Designing a minibinder against Succinivibrionaceae dihydrofolate reductase

The target was dihydrofolate reductase from Succinivibrionaceae, the enzyme that reduces dihydrofolate to tetrahydrofolate.

Target sequence: MAQLELIVCMDRNRVIGFKGHMPWYFKTDLQRFKAVTYCHPILMGRRTFESVGKALPGRRNIVVSSKKIDAPDIEVVHSLDEAVALVDDRETLIVIGGQRLYESVLPRAVELNLKKLHVTRILNQAFEGDTYFPHFSALPFKRVACEQHHDLENDFDYTFETWALI

The starting binder was a helical miniprotein of 85 residues: MRELAEEILERLERMRKAMKEGGKISAISSFGFFLVMLPPSSPALEEIIDAFDRLALAHARGASKEEIDRMFDEIEELVREMGRQ

The predicted pose of the binder on its target:
């Protein structure tokens, strides 16, 4: 079974999006996102793919959707289980969002071999949002790394955190 | 390079129109995501990214419509220059 990992950037109220887009432009986090996901298969929901607009280069793009998507360089599956079955056992599948996909994956972390969460938290600002990262404190994860930073351009106090499955 | 420059110009124009209609952070966020996800390929692309970062900062600080328009013109010229290389 392939390993799963998950990556997310959220504000202090767990906002991850508003009207189909991130409510911020956070270059440092986008650079981290690229570094973590590059050369790995990535999994996203249909709405997240629509927000991104095209397949991300250098990565195998898998999209969960009940509908056909007319776009080059993506693979469409109908379920999380179908996506997991598609990926080689030696690979790491990285879940990149959105809210519904996170809600589907997180409760099944042990079953799906979800080994690692890459979490960026914006600590000092709250944005208007309509999509959220679910609460995960009751789930069997332990924070194994936390780097605290400040982003001058946005005036963000933020962390890059790694959480590992217990 | 020409095909990439054409795609950047198309996306830049969509952002420019969206910002005139309400100055949307979502338009800036979407364009920035696209640019950052491109493979690093040239000093020309880095210059385009830097110019966009300045526009995004200026917008966040409440720059005038005229200043934002000038910054769009600068980015467009940089992209066209890249496409001629």
């Amino acid at each position: 079974m392939a390993q799963l990992e998950l990556i997310v950037c959220m504000d202090r109220n767990r906002v991850i999006g508003f009207k189909g887009h991130m409510p911020w432009y956070f270059k440092t986090d986008l650079q981290r996102f690229k570094a973590v996901t590059y050369c790995h298969p990535i999994l996203m929901g249909r709405r997240t793919f629509e927000s991104v607009g095209k397949a991300l280069p250098g990565r195998r793009n898998i999209v969960v959707s009940s509908k056909k998507i007319d776009a080059p360089d993506i693979e469409v599956v109908h379920s999380l289980d179908e996506a997991v079955a598609l990926v080689d056992d030696r690979e790491t599948l990285i879940v990149i969002g959105g809210q519904r996909l996170y809600e589907s994956v997180l409760p099944r972390a042990v079953e799906l071999n979800l080994k690692k969460l890459h979490v960026t938290r914006i600590l000092n600002q709250a944005f208007e949002g309509d999509t959220y990262f679910p609460h995960f404190s009751a789930l069997p994860f332990k924070r194994v790394a936390c780097e605290q930073h400040h982003d001058l351009e946005n005036d963000f106090d933020y962390t890059f955190e790694t959480w590992a499955l217990i | 390079m020409r095909e990439l420059a054409e795609e950047i110009l198309e996306r830049l124009e969509r952002m420019r129109k969206a910002m005139k209609e309400g100055g949307k952070i979502s338009a800036i966020s979407s364009f920035g995501f696209f640019l950052v996800m491109l493979p690093p390929s040239s000093p020309a692309l880095e210059e385009i990214i830097d110019a966009f970062d300045r526009l995004a900062l200026a917008h966040a600080r409440g720059a005038s419509k005229e200043e934002i328009d000038r910054m769009f013109d600068e980015i467009e010229e940089l992209v066209r220059e890249m496409g001629r290389q």

The site included the target's loop from H21 to Y25, a helix carrying K27, L30, F33 and K34, the stretch from V52 to R59, and the loop residues E153 and N154. All structures and binding effects described here came from prediction, and none were measured. Substitution positions always refer to the binder.

1. R to F at position 11, in helix 1, weakened predicted binding. The arginine had sat near the target's K54, another positive charge. Phenylalanine removed that pairing but only grazed the target's V52, and the binder's S29 lost its hydrogen bond to the target's W24 backbone.

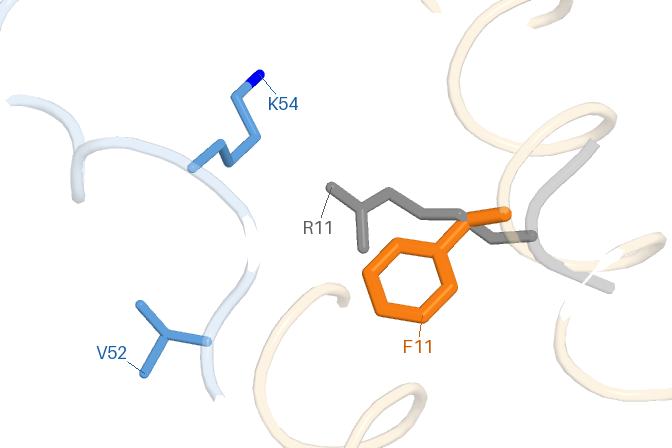
R to F at position 11 near the target's V52 and K54, with the old side chain gray, the new one orange and target residues blue. These views use one predicted model apiece and draw its polar contacts as dashes; the text follows the consensus of the predictions, so the two can differ.

2. With E to Y at position 7, F to S at position 33 and P to F at position 39, the target was predicted to be held far more weakly. No reliable bound arrangement emerged. The original residues had supplied, respectively, a salt bridge to the target's K54, packing against its L30, F33, V52 and L56, and contact with its P57. The blame could not be divided among them.

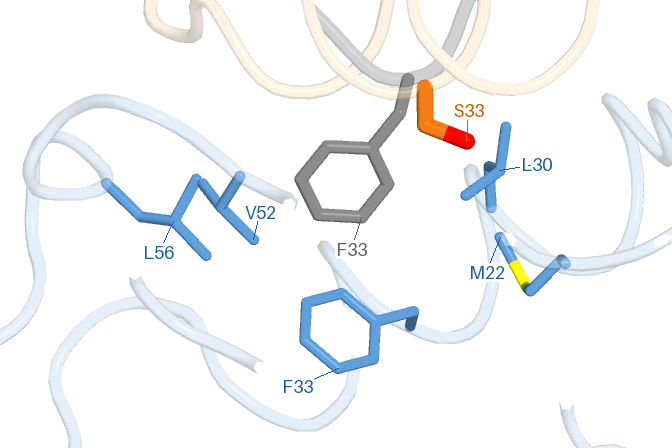
F to S at position 33, with the target's M22, L30, F33, V52 and L56.

3. After F to L at position 33, in helix 2, the modelled binder held on more loosely than the best design so far. Of the hydrophobic cluster that the ring had reached, leucine kept only the target's V52, and the binder's S29 again lost its bond to W24. A smaller hydrophobic side chain apparently could not span this pocket.

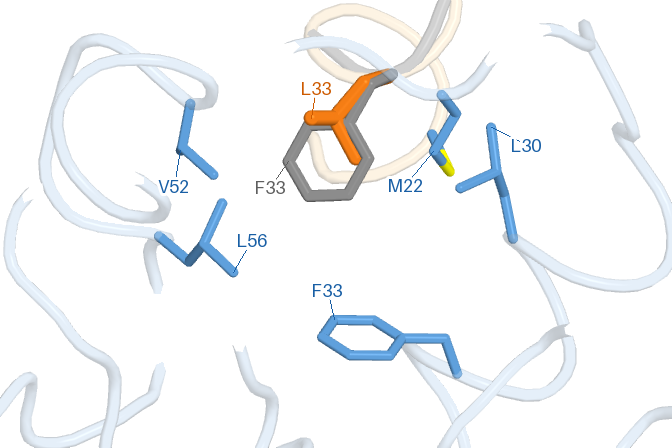
F to L at position 33 beside the target's L30, F33, V52 and L56.

4. F to E at position 34, in helix 2, greatly weakened predicted binding. The phenylalanine had only brushed the target's K54, and glutamate found no lasting partner, not even that lysine. Some contacts appeared elsewhere, so the contacts did not explain the size of the loss.

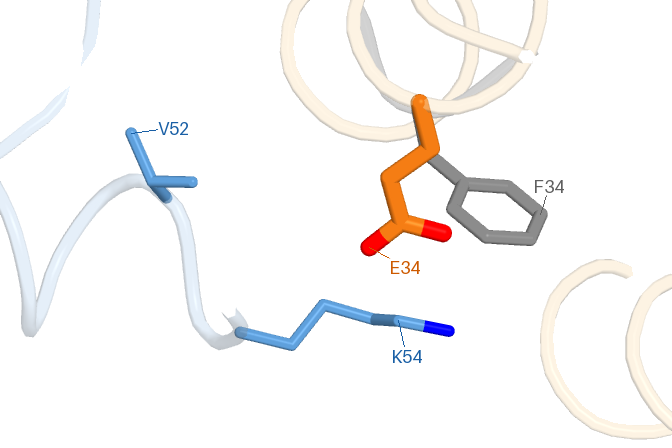
F to E at position 34, with the target's V52 and K54.

5. With E to K at position 7, in helix 1, the target was expected to be held more weakly. Glutamate had formed a salt bridge with the target's K54, whereas lysine made no stable contact. Losing that attraction was the likely cost, despite contacts gained elsewhere.

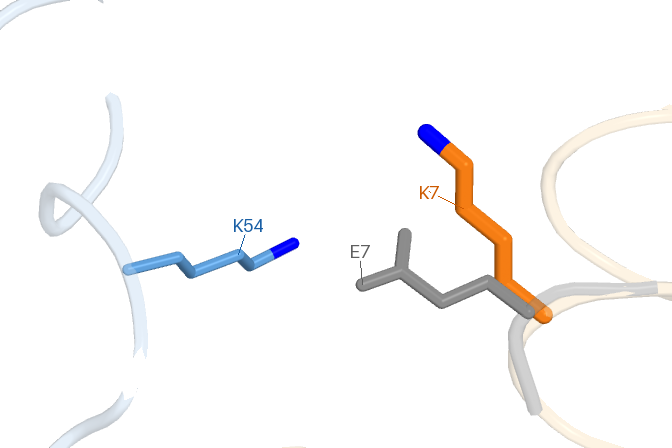
E to K at position 7 and the target's K54.

6. After A to K at position 60, in helix 3, the binder was predicted to hold on more tightly, and this became the best design so far. Alanine had made no lasting contact, while the longer lysine lay against the target's N154 and hydrogen bonded to its side chain and backbone. The binder's M37, P40 and D50 also engaged the target's R59, Y38 and K27, respectively. Those same gains had appeared in variant 5, so reaching N154 was the likelier source of the benefit.

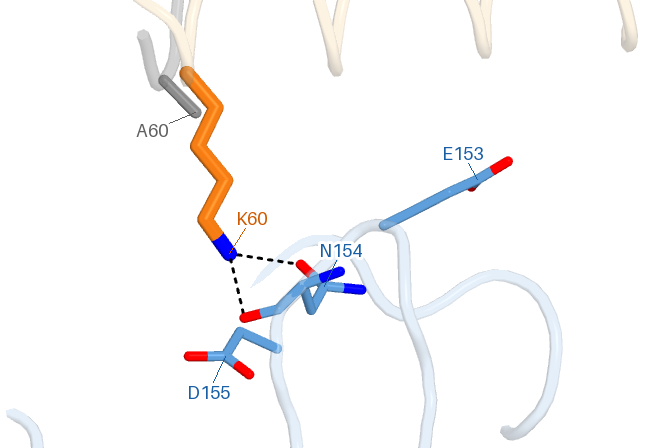
A to K at position 60 near the target's E153, N154 and D155.

7. S to A at position 26, F to R at position 34 and F to M at position 52 together greatly weakened predicted binding. Alanine kept serine's contact with the target's H21, and arginine gained packing and a backbone hydrogen bond at the target's K54. Methionine, however, scarcely reached the target's Y25, where the ring had rested. The binder's S30 also lost its bond to H21, and its P40 and K60 lost packing. No one substitution could be singled out.

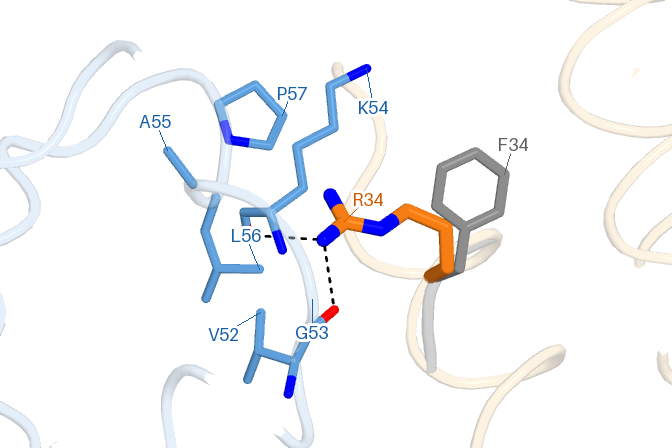
F to R at position 34 alongside the target's V52 to P57.

8. With M to N at position 37, A to G at position 44 and D to E at position 53, the target was predicted to be held more tightly, and all three were carried forward. Asparagine gave up methionine's contacts with the target's L30 and K34, kept F33, L56 and the backbone bond to R59, and added a side-chain hydrogen bond to R59. A polar group plausibly suited this charged edge of the pocket. Glutamate kept the salt bridge to the target's K27 and traded a hydrogen bond to Y25 for packing, though it approached the similarly charged E153. Loop position 44 had no lasting contact before or after. The credit belonged to the set.

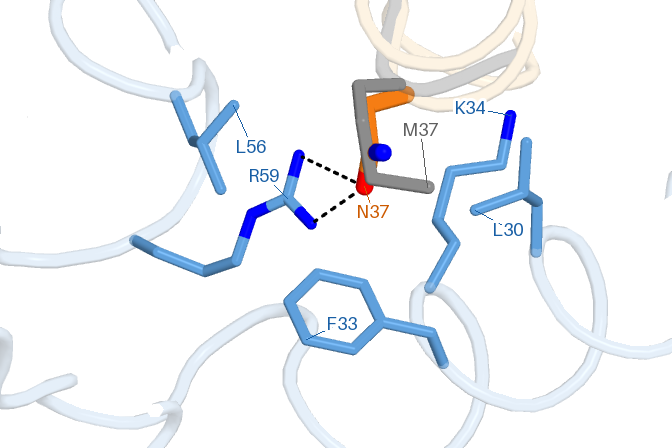
M to N at position 37 among the target's L30, F33, K34, L56 and R59.

9. After H to N at position 59, in helix 3, the modelled binder held on about as tightly as the best design so far. Neither residue engaged the target, which fitted the result, and histidine was retained.

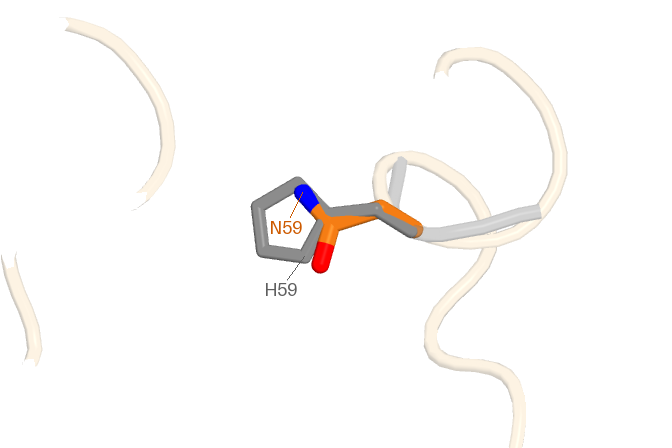
H to N at position 59, with no target residue near enough to draw.

10. R to S at position 11, F to W at position 52 and K to V at position 60 greatly weakened predicted binding. Serine lost arginine's faint contact with the target's K54. Tryptophan reached the target's L30 as well as Y25, while valine touched Y25 but gave up the N154 bond. The binder's S29 lost its bonds to the target's M22 and W24, and its P39 left P57. The added bulk near Y25 may have shifted the binder.

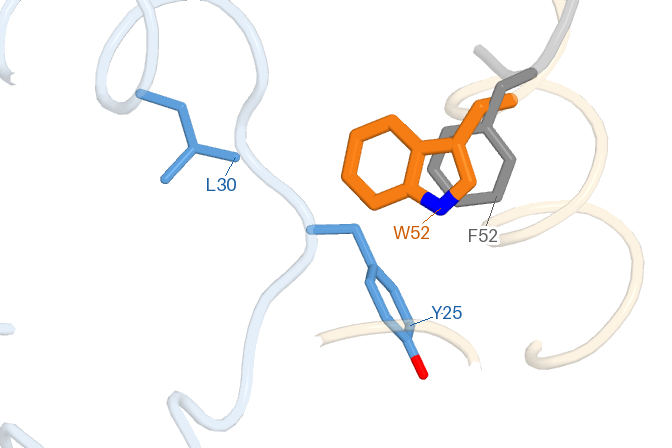
F to W at position 52, with the target's Y25 and L30.

11. With R to M at position 11, the target was expected to be held more weakly. Methionine lay against the target's K54 more fully than arginine had, and other contacts appeared. As in variant 1, though, the binder's S29 lost its bond to W24, which may have outweighed the gains.

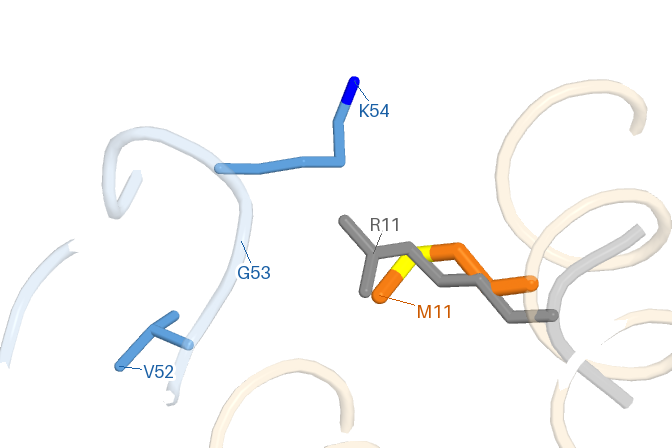
R to M at position 11 near the target's V52, G53 and K54.

12. After R to I at position 11, the binder was predicted to hold on far more loosely than the best design so far. Like arginine, isoleucine only skimmed the target's K54. The binder's S29, P40 and K60 lost their links to the target's W24, Y38 and N154, and its K24 approached the target's K19, also positive. Arginine seemed to matter indirectly, perhaps by maintaining how the binder sat.

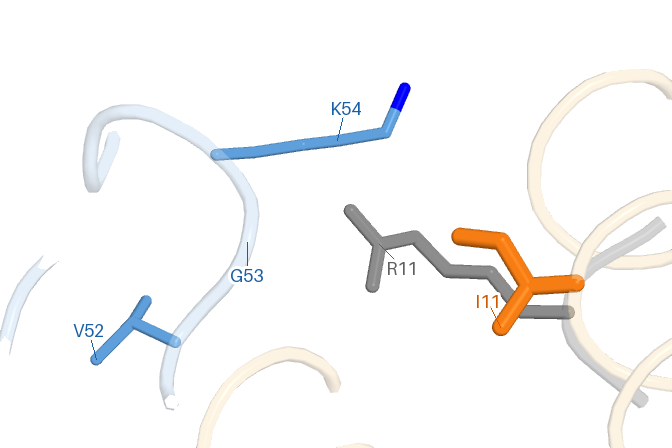
R to I at position 11 beside the target's V52, G53 and K54.

13. F to M at position 52, in helix 3, weakened predicted binding. This isolated one substitution from variant 7, now on the newer design. Close contact with the target's Y25 dwindled to a light touch, suggesting that a flexible chain was a poor substitute for a flat ring against this tyrosine.

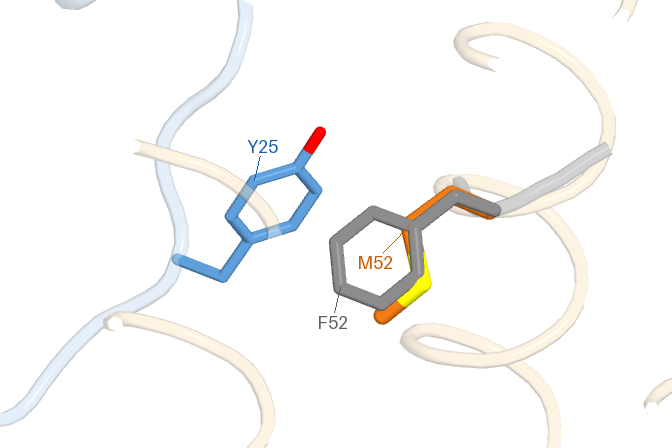
F to M at position 52 and the target's Y25.

14. With R to W at position 11, N to I at position 37 and F to D at position 52, the target was predicted to be held far more weakly. The complex could not be modelled with confidence, so the new contacts were unknown. Isoleucine lacked asparagine's polar group for the target's R59, and aspartate lacked a ring for Y25, but their shares and tryptophan's could not be separated.

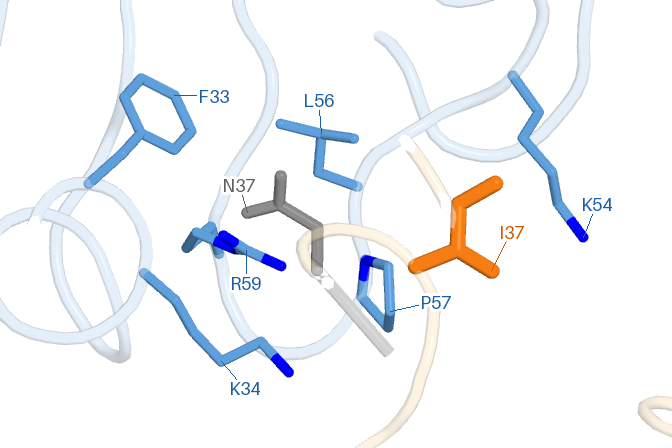
N to I at position 37, with target residues including F33, L56 and R59.

15. After F to M at position 33, L to K at position 57 and K to A at position 60, the modelled binder held on far more loosely than the best design so far. Methionine retained only the target's F33 from the hydrophobic cluster, alanine lost N154, and the binder's S29 lost its W24 bond. Lysine replaced leucine's packing against the target's E153 with a salt bridge, which apparently could not compensate.

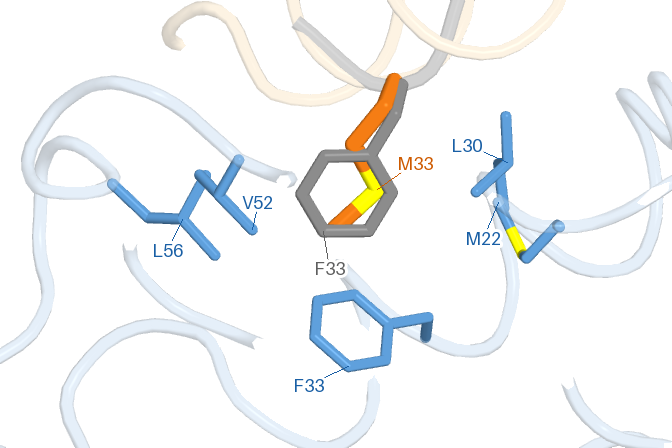
F to M at position 33 among the target's M22, L30, F33, V52 and L56.

16. S to N at position 26, N to Q at position 37 and A to R at position 56 weakened predicted binding. Position 26 still touched the target's H21, and glutamine kept asparagine's contacts while adding a bond to the target's L30 backbone. Arginine stayed against the target's Y25 and gained a salt bridge to E153 and a hydrogen bond to N154. Meanwhile the binder's E53 gained a bond to Y25 but lost its K27 salt bridge, and its K60 lost N154. The new polar contacts may have displaced more useful ones.

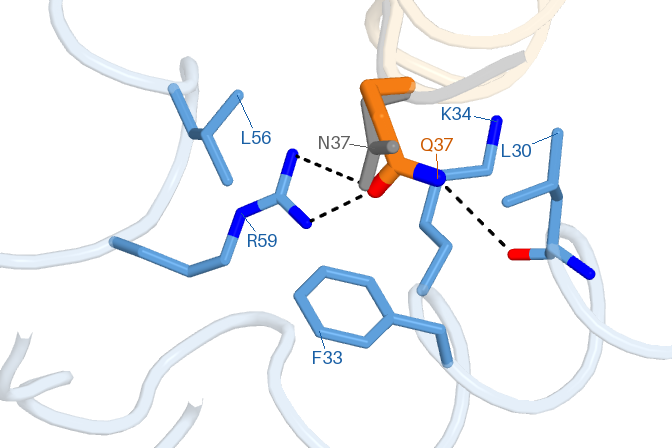
N to Q at position 37, with the target's L30, F33, K34, L56 and R59.

17. With S to K at position 29, in helix 2, the target was expected to be held far more weakly. Serine had hydrogen bonded to the backbone of the target's M22 and W24. Lysine instead bonded to the P23 backbone and leaned on P23 and W24, while the binder's I28 and K60 lost the target's Y25 and N154. It was probably too long for so close an approach to the loop.

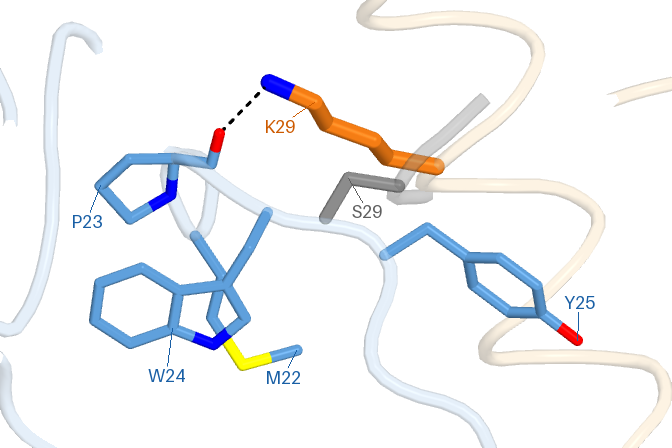
S to K at position 29 against the target's M22, P23, W24 and Y25.

The best design overall was variant 8, with a confidently modelled interface and tighter predicted binding than the start. It carried M to N at position 37, A to G at position 44, D to E at position 53 and A to K at position 60.

Final sequence: MRELAEEILERLERMRKAMKEGGKISAISSFGFFLVNLPPSSPGLEEIIDAFERLALAHKRGASKEEIDRMFDEIEELVREMGRQ

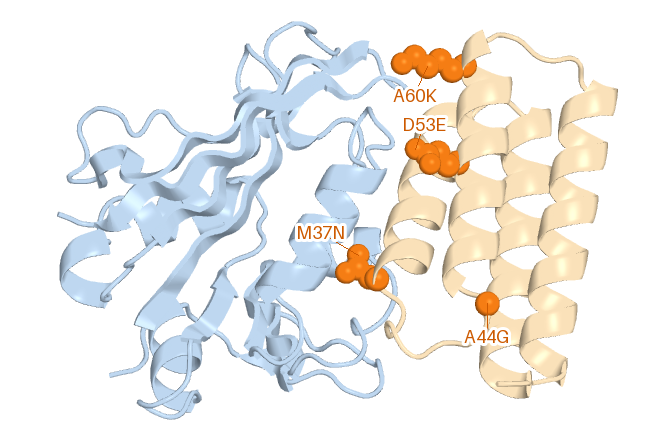
The final complex, with the target pale blue, the binder pale orange and side chains that differ from the start as orange spheres.

The predictions favored phenylalanine at binder position 33 to fill the target's pocket of M22, L30, F33, V52 and L56, and another at position 52 against Y25. They favored a small hydrogen-bonding serine at position 29 for the loop backbone, glutamate at position 7 for K54, and lysine at position 60 to reach N154. Asparagine at position 37, facing the target's R59, and glutamate at position 53, facing K27, were supported only as part of a set. The models argued against giving up the rings at positions 33, 34 and 52, putting lysine at position 7 or 29, or making position 11 hydrophobic. Extra contacts generally did not pay when the binder's S29 or K60 lost its bonds to the target's backbone.